A methionine on one helix, flanked by polar and charged residues, marks the site studied here on a helix-turn-helix transcriptional regulator from the Bacteroidota/Chlorobiota group. The binder is a 121-residue nanobody. All structures and binding outcomes are computed predictions, not measurements.

Target sequence: MFDKLNGIAKILKIVSHPVRLEILEILEAEEPLTVSEIRERINSEIEQSMLSHHLIKMKDNGILTSYKQGKNSYYSLTDKTMMNIFDCIGICEVF

Starting nanobody: EVQLVESGGGLVQPGGSLRLSCAASGFTSDDVEIGWFRQAPGQEREFVAAIGWLGFFEDYSDSAEGRFTISRDNAKNTVYLQMNSLKPEDTGVYFCARLGYSLSYDRRTVWGQGTQVTVSS

Predicted starting complex, target first:
């Protein structure tokens, strides 16, 4: 068995950014989405090239998957069960 | 009022270096991310690099990684972009921006005026 702790540490490092956490939340609620559709759901004035950069980084590290249909790239969570790491956001006293 | 003023642009030969500065004013020291973007004529603005206020996060586009370094001096409230090994493709107007997040104090992106970088023989 490969070291699960190393894998988890890598995932946490990659997603340790407010925009990347928001992308996970958006896609957990509705997937697949295009870059433009994700941008519409983000609650800030993110520049599109910055959003695309985050999506590409998350895809290249296995957190998201994508496919092309026509001119659009569609993004999804590779595995929704990793979202269980974040289940405490709504009930955790640390926040 | 949040303001960002870029400086340090200019004309440089291929292979040369420039250091851009982004002097910030009018905001409190929270988890503020500052980014650099660039725009060539007739092109869409593209992400170059970003740095988190507390040094928690540094990120680079594929075209910048390995050649550019983002840094900050909190005492001067200034973010720098050191650009090495410059190529003609790096030519454009470089903007710094205070990036907003959905959970942040201020969700608006605030842009500077831009500084021209020209890489040409």
């Amino acid at each position: 068995m490969f070291d699960k702790l190393n894998g988890i540490a890598k995932i946490l490092k990659i997603v340790s950014h407010p925009v990347r956490l928001e992308i996970l939340e958006i896609l957990e609620a509705e997937e697949p989405l295009t870059v433009s559709e994700i941008r519409e759901r983000i609650n800030s004035e993110i520049e599109q090239s910055m959003l695309s950069h985050h999506l590409i980084k998350m895809k290249d590290n296995g957190i998201l998957t994508s496919y092309k249909q026509g001119k659009n790239s569609y993004y999804s969570l590779t595995d929704k069960t990793m979202m269980n790491i974040f289940d405490c956001i709504g009930i955790c006293e640390v926040f | 009022e949040v303001q960002l003023v870029e400086s340090g642009g200019g004309l440089v030969q291929p292979g040369g270096s420039l250091r851009l500065s982004c002097a910030a004013s009018g905001f409190t020291s929270d988890d503020v991310e500052i980014g650099w973007f660039r725009q060539a004529p007739g092109q869409e603005r593209e992400f170059v690099a970003a740095i988190g206020w507390l040094g928690f996060f540094e990120d680079y586009s594929d075209s910048a990684e390995g050649r550019f370094t983002i840094s900050r001096d909190n005492a001067k409230n200034t973010v720098y972009l050191q650009m090495n090994s410059l190529k003609p493709e790096d030519t454009g107007v470089y903007f710094c921006a205070r990036l907003g997040y959905s959970l942040s104090y201020d969700r608006r992106t605030v842009w500077g005026q831009g500084t021209q970088v020209t890489v040409s023989s």

Numbering is sequential along each chain and follows no antibody scheme. In the starting model, binder F37, F47 and L99 meet that methionine, target M50, while CDR3 reaches target H17 to E22 and the loop beginning at N43. Each variant derives from the parent sequence, the best design up to that point.

## Variant 1

In F56→I + D59→S + R108→P, binder D59 starts out salt-bridged to target R20 and hydrogen-bonded to H53. Binder F56 has no steady partner, and R108 grazes target E45.

With these substitutions installed, the nanobody is predicted to be a far inferior binder. No reliable pose emerges. Loss of the salt bridge is a plausible cause, although its effect is not isolated.

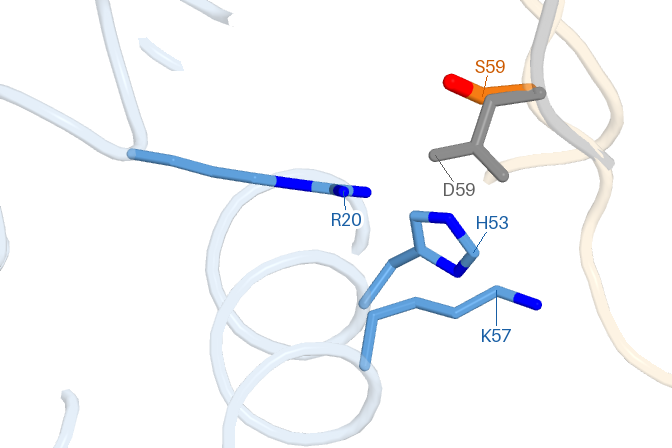
D59→S is overlaid on the parent pose near target R20, H53 and K57, with the old side chain gray, the new one orange and target residues blue. Throughout, dashed lines are the polar contacts of just the one model drawn; the description keeps to bonds found in a majority of the models.

## Variant 2

F56→I + L103→G alters a CDR2 and a CDR3 residue, neither in steady contact with the target.

The pair is expected to leave affinity about the same and is not retained. Neither new residue engages the target, which may explain the tolerance, although binder Y101 loses its contacts with target H17 and V19.

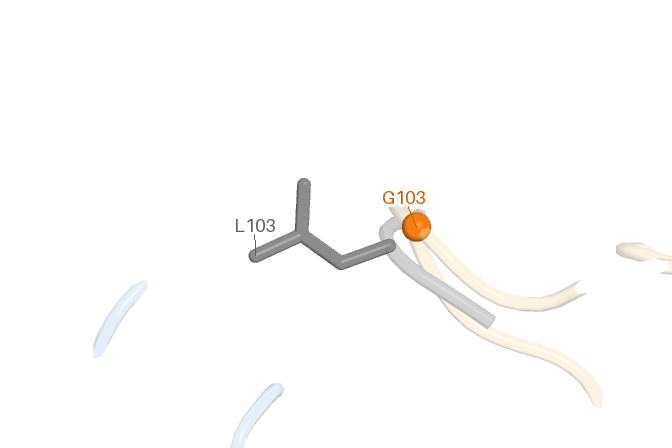
L103→G is shown with no target residue close enough to draw.

## Variant 3

E33→G + S102→R replaces two hydrogen-bonding residues. Binder E33 bonds to target H17, and binder S102 bonds to target E22 while resting against N43.

The modelled grip on the target loosens greatly, and the nanobody cannot be placed with confidence. Losing the bond to H17, adding a long cationic side chain, or both may be responsible.

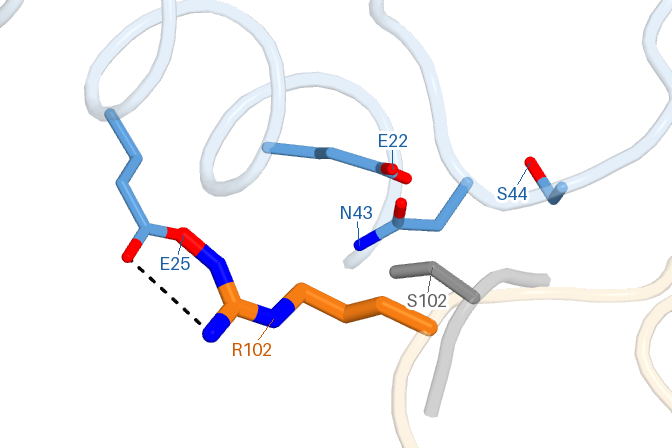
S102→R is shown with target E22, E25, N43 and S44.

## Variant 4

In F57→N + S102→L, the original phenylalanine lies against target H17, and the serine contacts target E22 and N43.

Predicted binding is essentially flat against the parent sequence, which stays in place. Binder N57 has no steady partner, L102 meets target P18, and binder R107 loses its packing against target N43 and S44. Binder R45 also loses a backbone hydrogen bond to target S49. The new nonpolar contact may offset these losses.

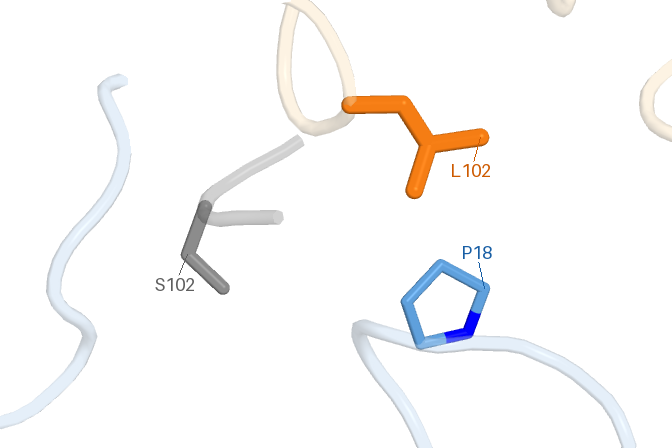
S102→L is shown beside target P18, with the parent binder overlaid on the new pose.

## Variant 5

F56→Q + F57→Y changes adjacent CDR2 phenylalanines, of which only F57 steadily touches the target, at H17.

The computed result is a probable wash, and the parent sequence stands. Binder Y57 keeps the H17 contact and adds a hydrogen bond to target R20, while binder R45 loses its bond to target S49. Tyrosine appears to serve much as phenylalanine does.

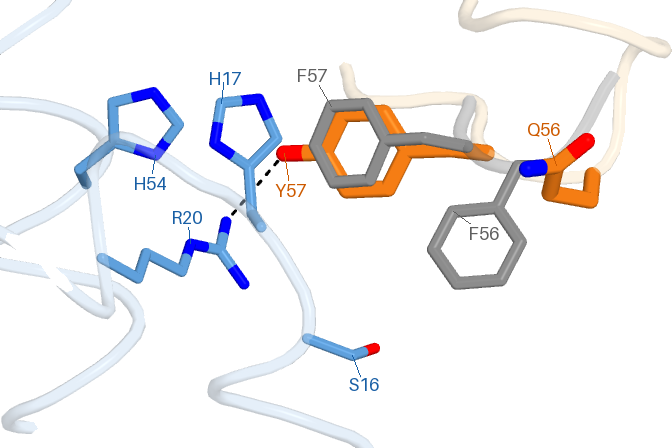
F56→Q + F57→Y is shown with target S16, H17, R20 and H54.

## Variant 6

In A50→R + F56→L + Y101→S, binder A50 initially grazes target M50 and F56 has no steady contact. Binder Y101 hydrogen-bonds to target H17 and covers H17, P18 and V19.

With these changes, the nanobody is predicted to be a much poorer binder. Its placement is uncertain. Arginine may crowd the methionine, and serine is probably too small to replace the ring, but the effects cannot be separated.

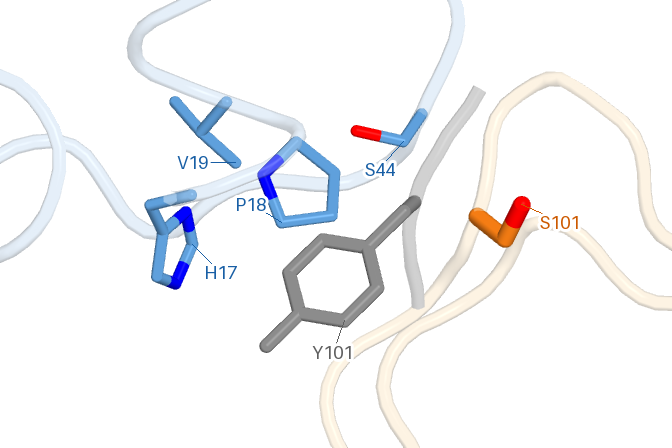
Y101→S is overlaid on the parent pose near target H17, P18, V19 and S44.

## Variant 7

F57→H + S102→Y replaces the ring against target H17 and the serine bonded to target E22.

These substitutions are expected to leave affinity roughly intact and are not carried forward. Binder H57 only brushes target S16, Y102 lies against target E22 and N43, and binder Y101 loses its hydrogen bond to target H17. Position 102 appears able to accommodate a large neutral side chain.

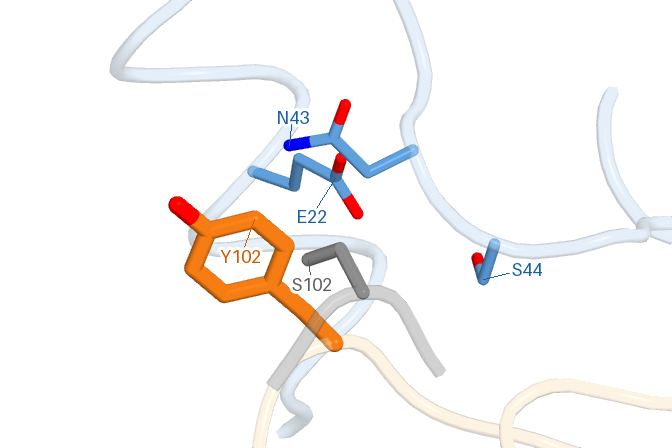
S102→Y is shown with target E22, N43 and S44.

## Variant 8

F57→Y + Y101→L alters two rings that touch target H17, the second of which also contacts P18 and V19.

The predicted grip loosens, and no dependable pose is found. Because F57→Y is tolerated in variant 5, leucine is the likelier cause. It offers neither a flat ring nor a hydrogen-bonding side chain to this patch.

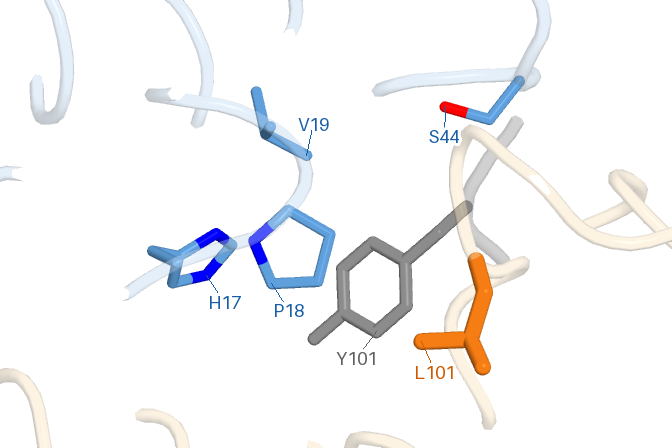
Y101→L is shown with target H17, P18, V19 and S44.

## Variant 9

In F57→Y + G100→P + T109→I, binder F57 begins against target H17 and G100 grazes target S44. Binder T109 makes backbone-mediated hydrogen bonds with target E45.

Predicted binding is up, and this variant becomes the parent sequence. Binder I109 keeps a backbone bond to E45 and lies along target E45, I46 and E47. Binder P100 rests on target S44, and Y57 on target H17 and P18. Binder Y101 loses contact with H17, and binder E33 loses its packing there.

Isoleucine may cover the target loop better, while proline may stiffen CDR3, but neither can be credited alone.

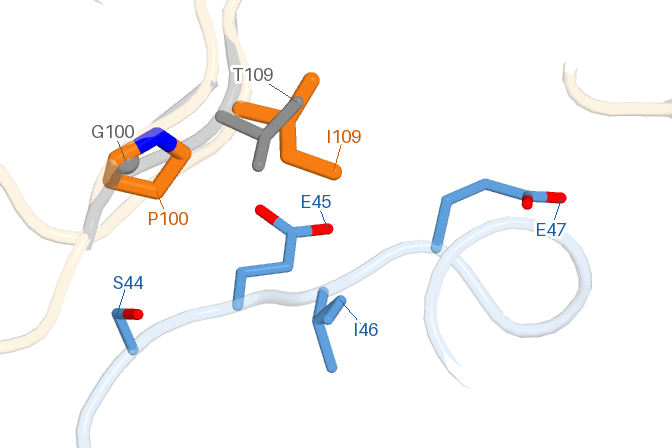
G100→P + T109→I is shown with target S44, E45, I46 and E47.

## Variant 10

G55→S + Y101→H changes a CDR2 glycine without a steady partner and the tyrosine that now rests only on target P18.

The prediction is a probable improvement, and both substitutions enter the parent sequence. Binder H101 keeps the P18 contact, while S55 stays unengaged. Binder S102 gains packing against target N43, and Y57 leaves target P18. A smaller ring may fit better beside binder P100, though the contacts do not clearly explain the gain.

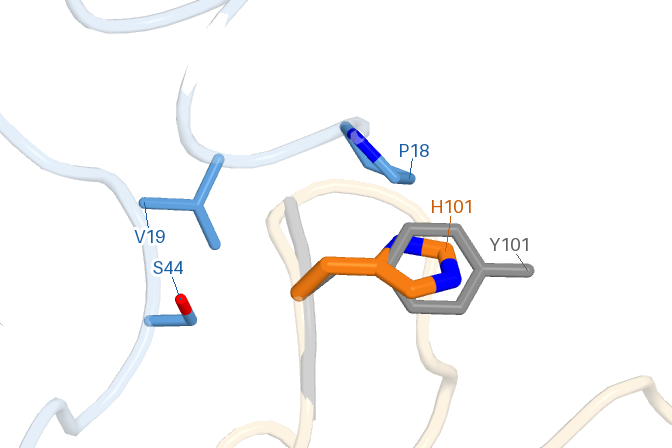
Y101→H is shown with target P18, V19 and S44.

## Variant 11

In S102→Y + R107→N, both original residues touch target N43. Binder R107 also lies against target S44 and pairs backbone to backbone with E45.

With this pair installed, the nanobody is predicted to be an inferior binder. Binder Y102 meets target P18 and hydrogen-bonds to E22, while binder N107 retains the S44 and E45 contacts. Neither touches N43. Since S102→Y is tolerated in variant 7, on an earlier parent sequence, shortening residue 107 is the likelier cost.

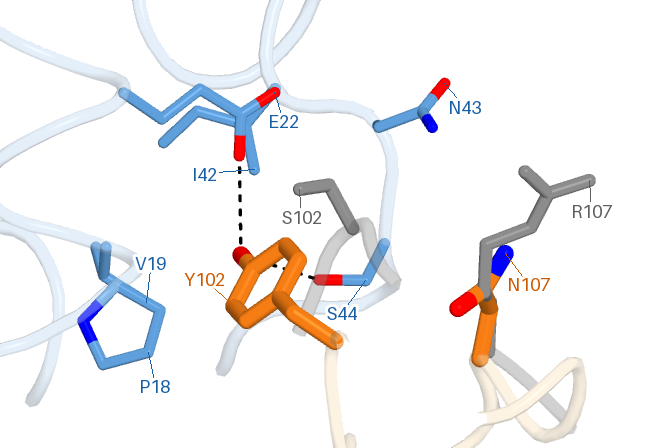
S102→Y + R107→N is shown with target P18, V19, E22, I42, N43 and S44.

## Variant 12

L99→A + R108→G + I109→Y alters CDR3 where L99 meets target M50, R108 skims target E45, and I109 follows target E45 to E47.

The combination is expected to lower affinity sharply. Binder A99 no longer reaches M50. Binder Y109 still covers the loop but trades the backbone bond with E45 for a bond to the E47 backbone. Binder H101 loses target P18, and binder S102 and R107 lose their packing on target N43. Uncovering the methionine and shifting CDR3 may both contribute.

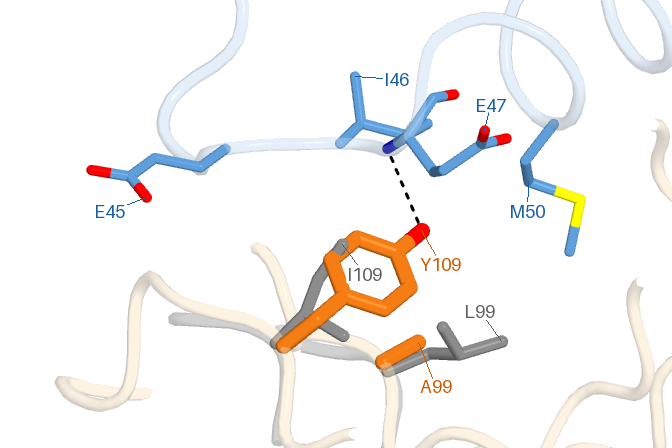
L99→A + I109→Y is shown with target E45, I46, E47 and M50.

## Variant 13

A50→V + D59→N replaces the alanine at the edge of target M50 and the aspartate that engages target R20 and H53.

The computed grip loosens markedly, with no trustworthy pose. Asparagine preserves the shape of aspartate but not its charge, suggesting that the salt bridge matters. Crowding by valine remains an alternative explanation.

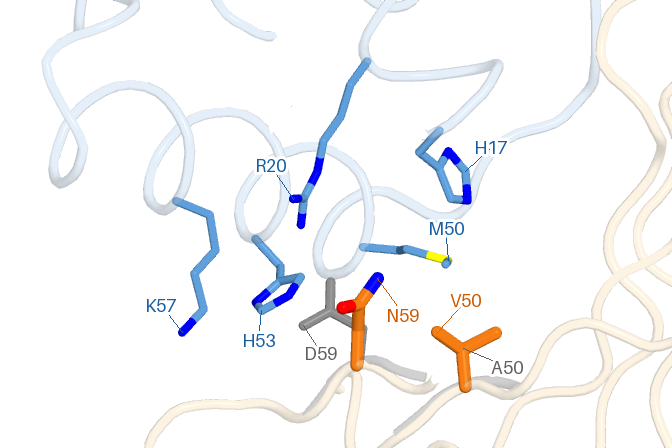
A50→V + D59→N is overlaid on the parent pose near target H17, R20, M50, H53 and K57.

## Variant 14

In Y57→D + R107→F, the tyrosine initially touches target H17, and the arginine runs along target N43 to E45.

Predicted binding is down against the parent sequence. The nanobody adopts a different pose, with F107 against target H17 and P18, and D57 just reaching target K57. Phenylalanine may favor another surface, or removing the ring at binder position 57 may unsettle the original orientation.

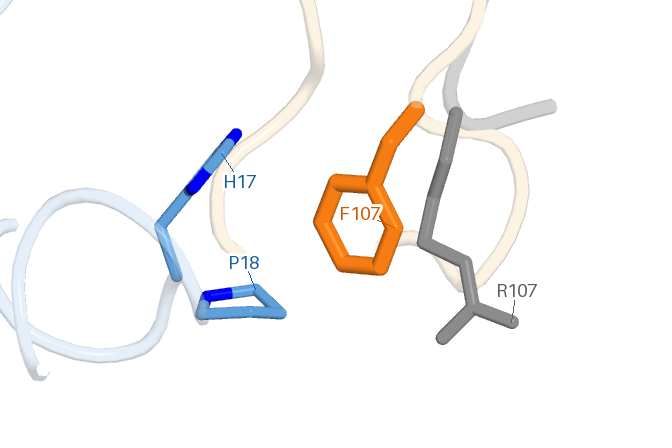
R107→F is shown with target H17 and P18, with the parent binder overlaid on the new pose.

## Variant 15

V32→Y + L103→G changes a CDR1 and a CDR3 residue, both lacking steady target contacts.

The model indicates a probable improvement, and both substitutions are carried forward. Neither new residue engages the target, so contacts do not explain the result. An indirect effect on loop shape is possible. L103→G also appears in the neutral variant 2, hinting at a role for Y32 or the altered background.

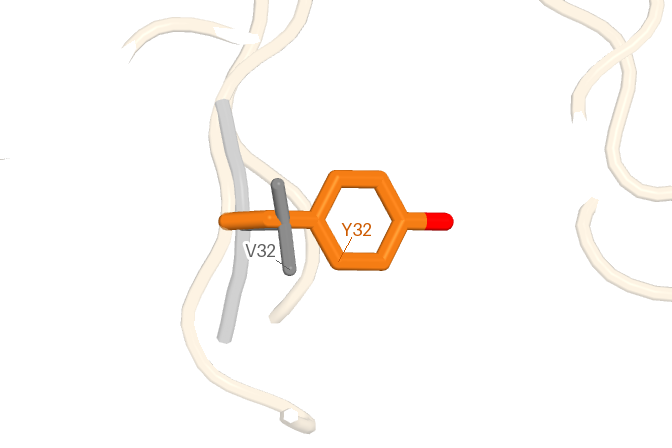
V32→Y is shown with no target residue near enough to draw.

## Variant 16

In D59→W + S102→Y + R108→I, the aspartate originally pairs with target R20 and H53, the serine touches target N43, and the arginine brushes target E45.

With these substitutions, the nanobody is predicted to be a far weaker binder, and the parent sequence stands. No pose is well supported. Bulky, uncharged tryptophan cannot form the salt bridge, a likely cost shared with the other replacements of D59, none of which is tested alone.

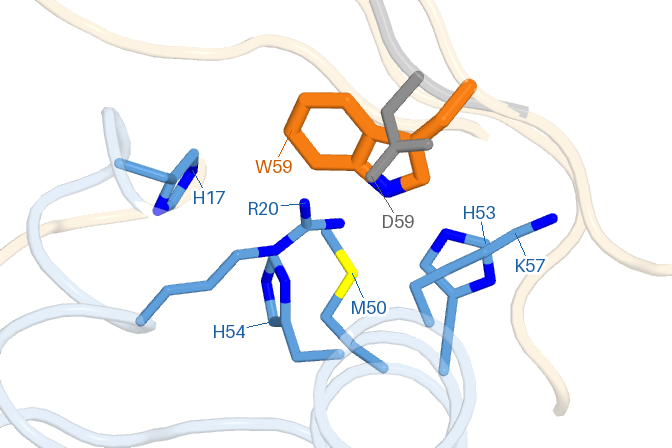
D59→W is shown with target H17, R20, M50, H53, H54 and K57.

## Resulting design and site preferences

The best design is variant 15, which carries V32→Y + G55→S + F57→Y + G100→P + Y101→H + L103→G + T109→I. It is predicted to bind far better than the starting nanobody, with moderate confidence in the modelled interface.

Final sequence: EVQLVESGGGLVQPGGSLRLSCAASGFTSDDYEIGWFRQAPGQEREFVAAIGWLSFYEDYSDSAEGRFTISRDNAKNTVYLQMNSLKPEDTGVYFCARLPHSGSYDRRIVWGQGTQVTVSS

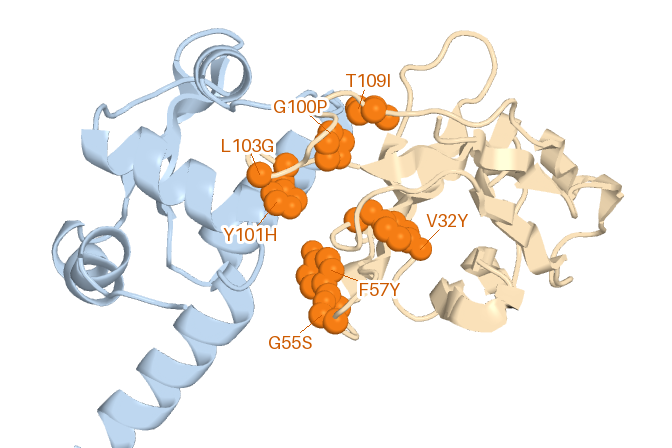
The final complex shows the target in pale blue and the binder in pale orange, with side chains that differ from the start as orange spheres.

The predictions favor a binder that surrounds target M50 with hydrophobic side chains, here F37, F47 and L99, and presents an aspartate at position 59 to target R20 and H53. Binder E33 bonds to target H17, binder E65 pairs with target K57, and binder R45 and W111 lie against target E47. The framework contacts are never substituted, so their importance is inferred from structure alone.

Along the target loop from N43 to E47, the favored binder combines proline at 100, arginine at 107 and isoleucine at 109, with backbone hydrogen bonds to target E45. An aromatic ring at binder position 101 appears to suit target P18. Binder positions 56, 57 and 102 tolerate several neutral side chains, while Y32, S55 and G103 accompany predicted gains without steady target contact.

The predictions disfavor variants that remove the binder's acids at 33 or 59, enlarge A50, shorten L99, remove the ring at 101, replace R107, or introduce D57, R102 or Y109. Each caution rests on substitutions made in combination.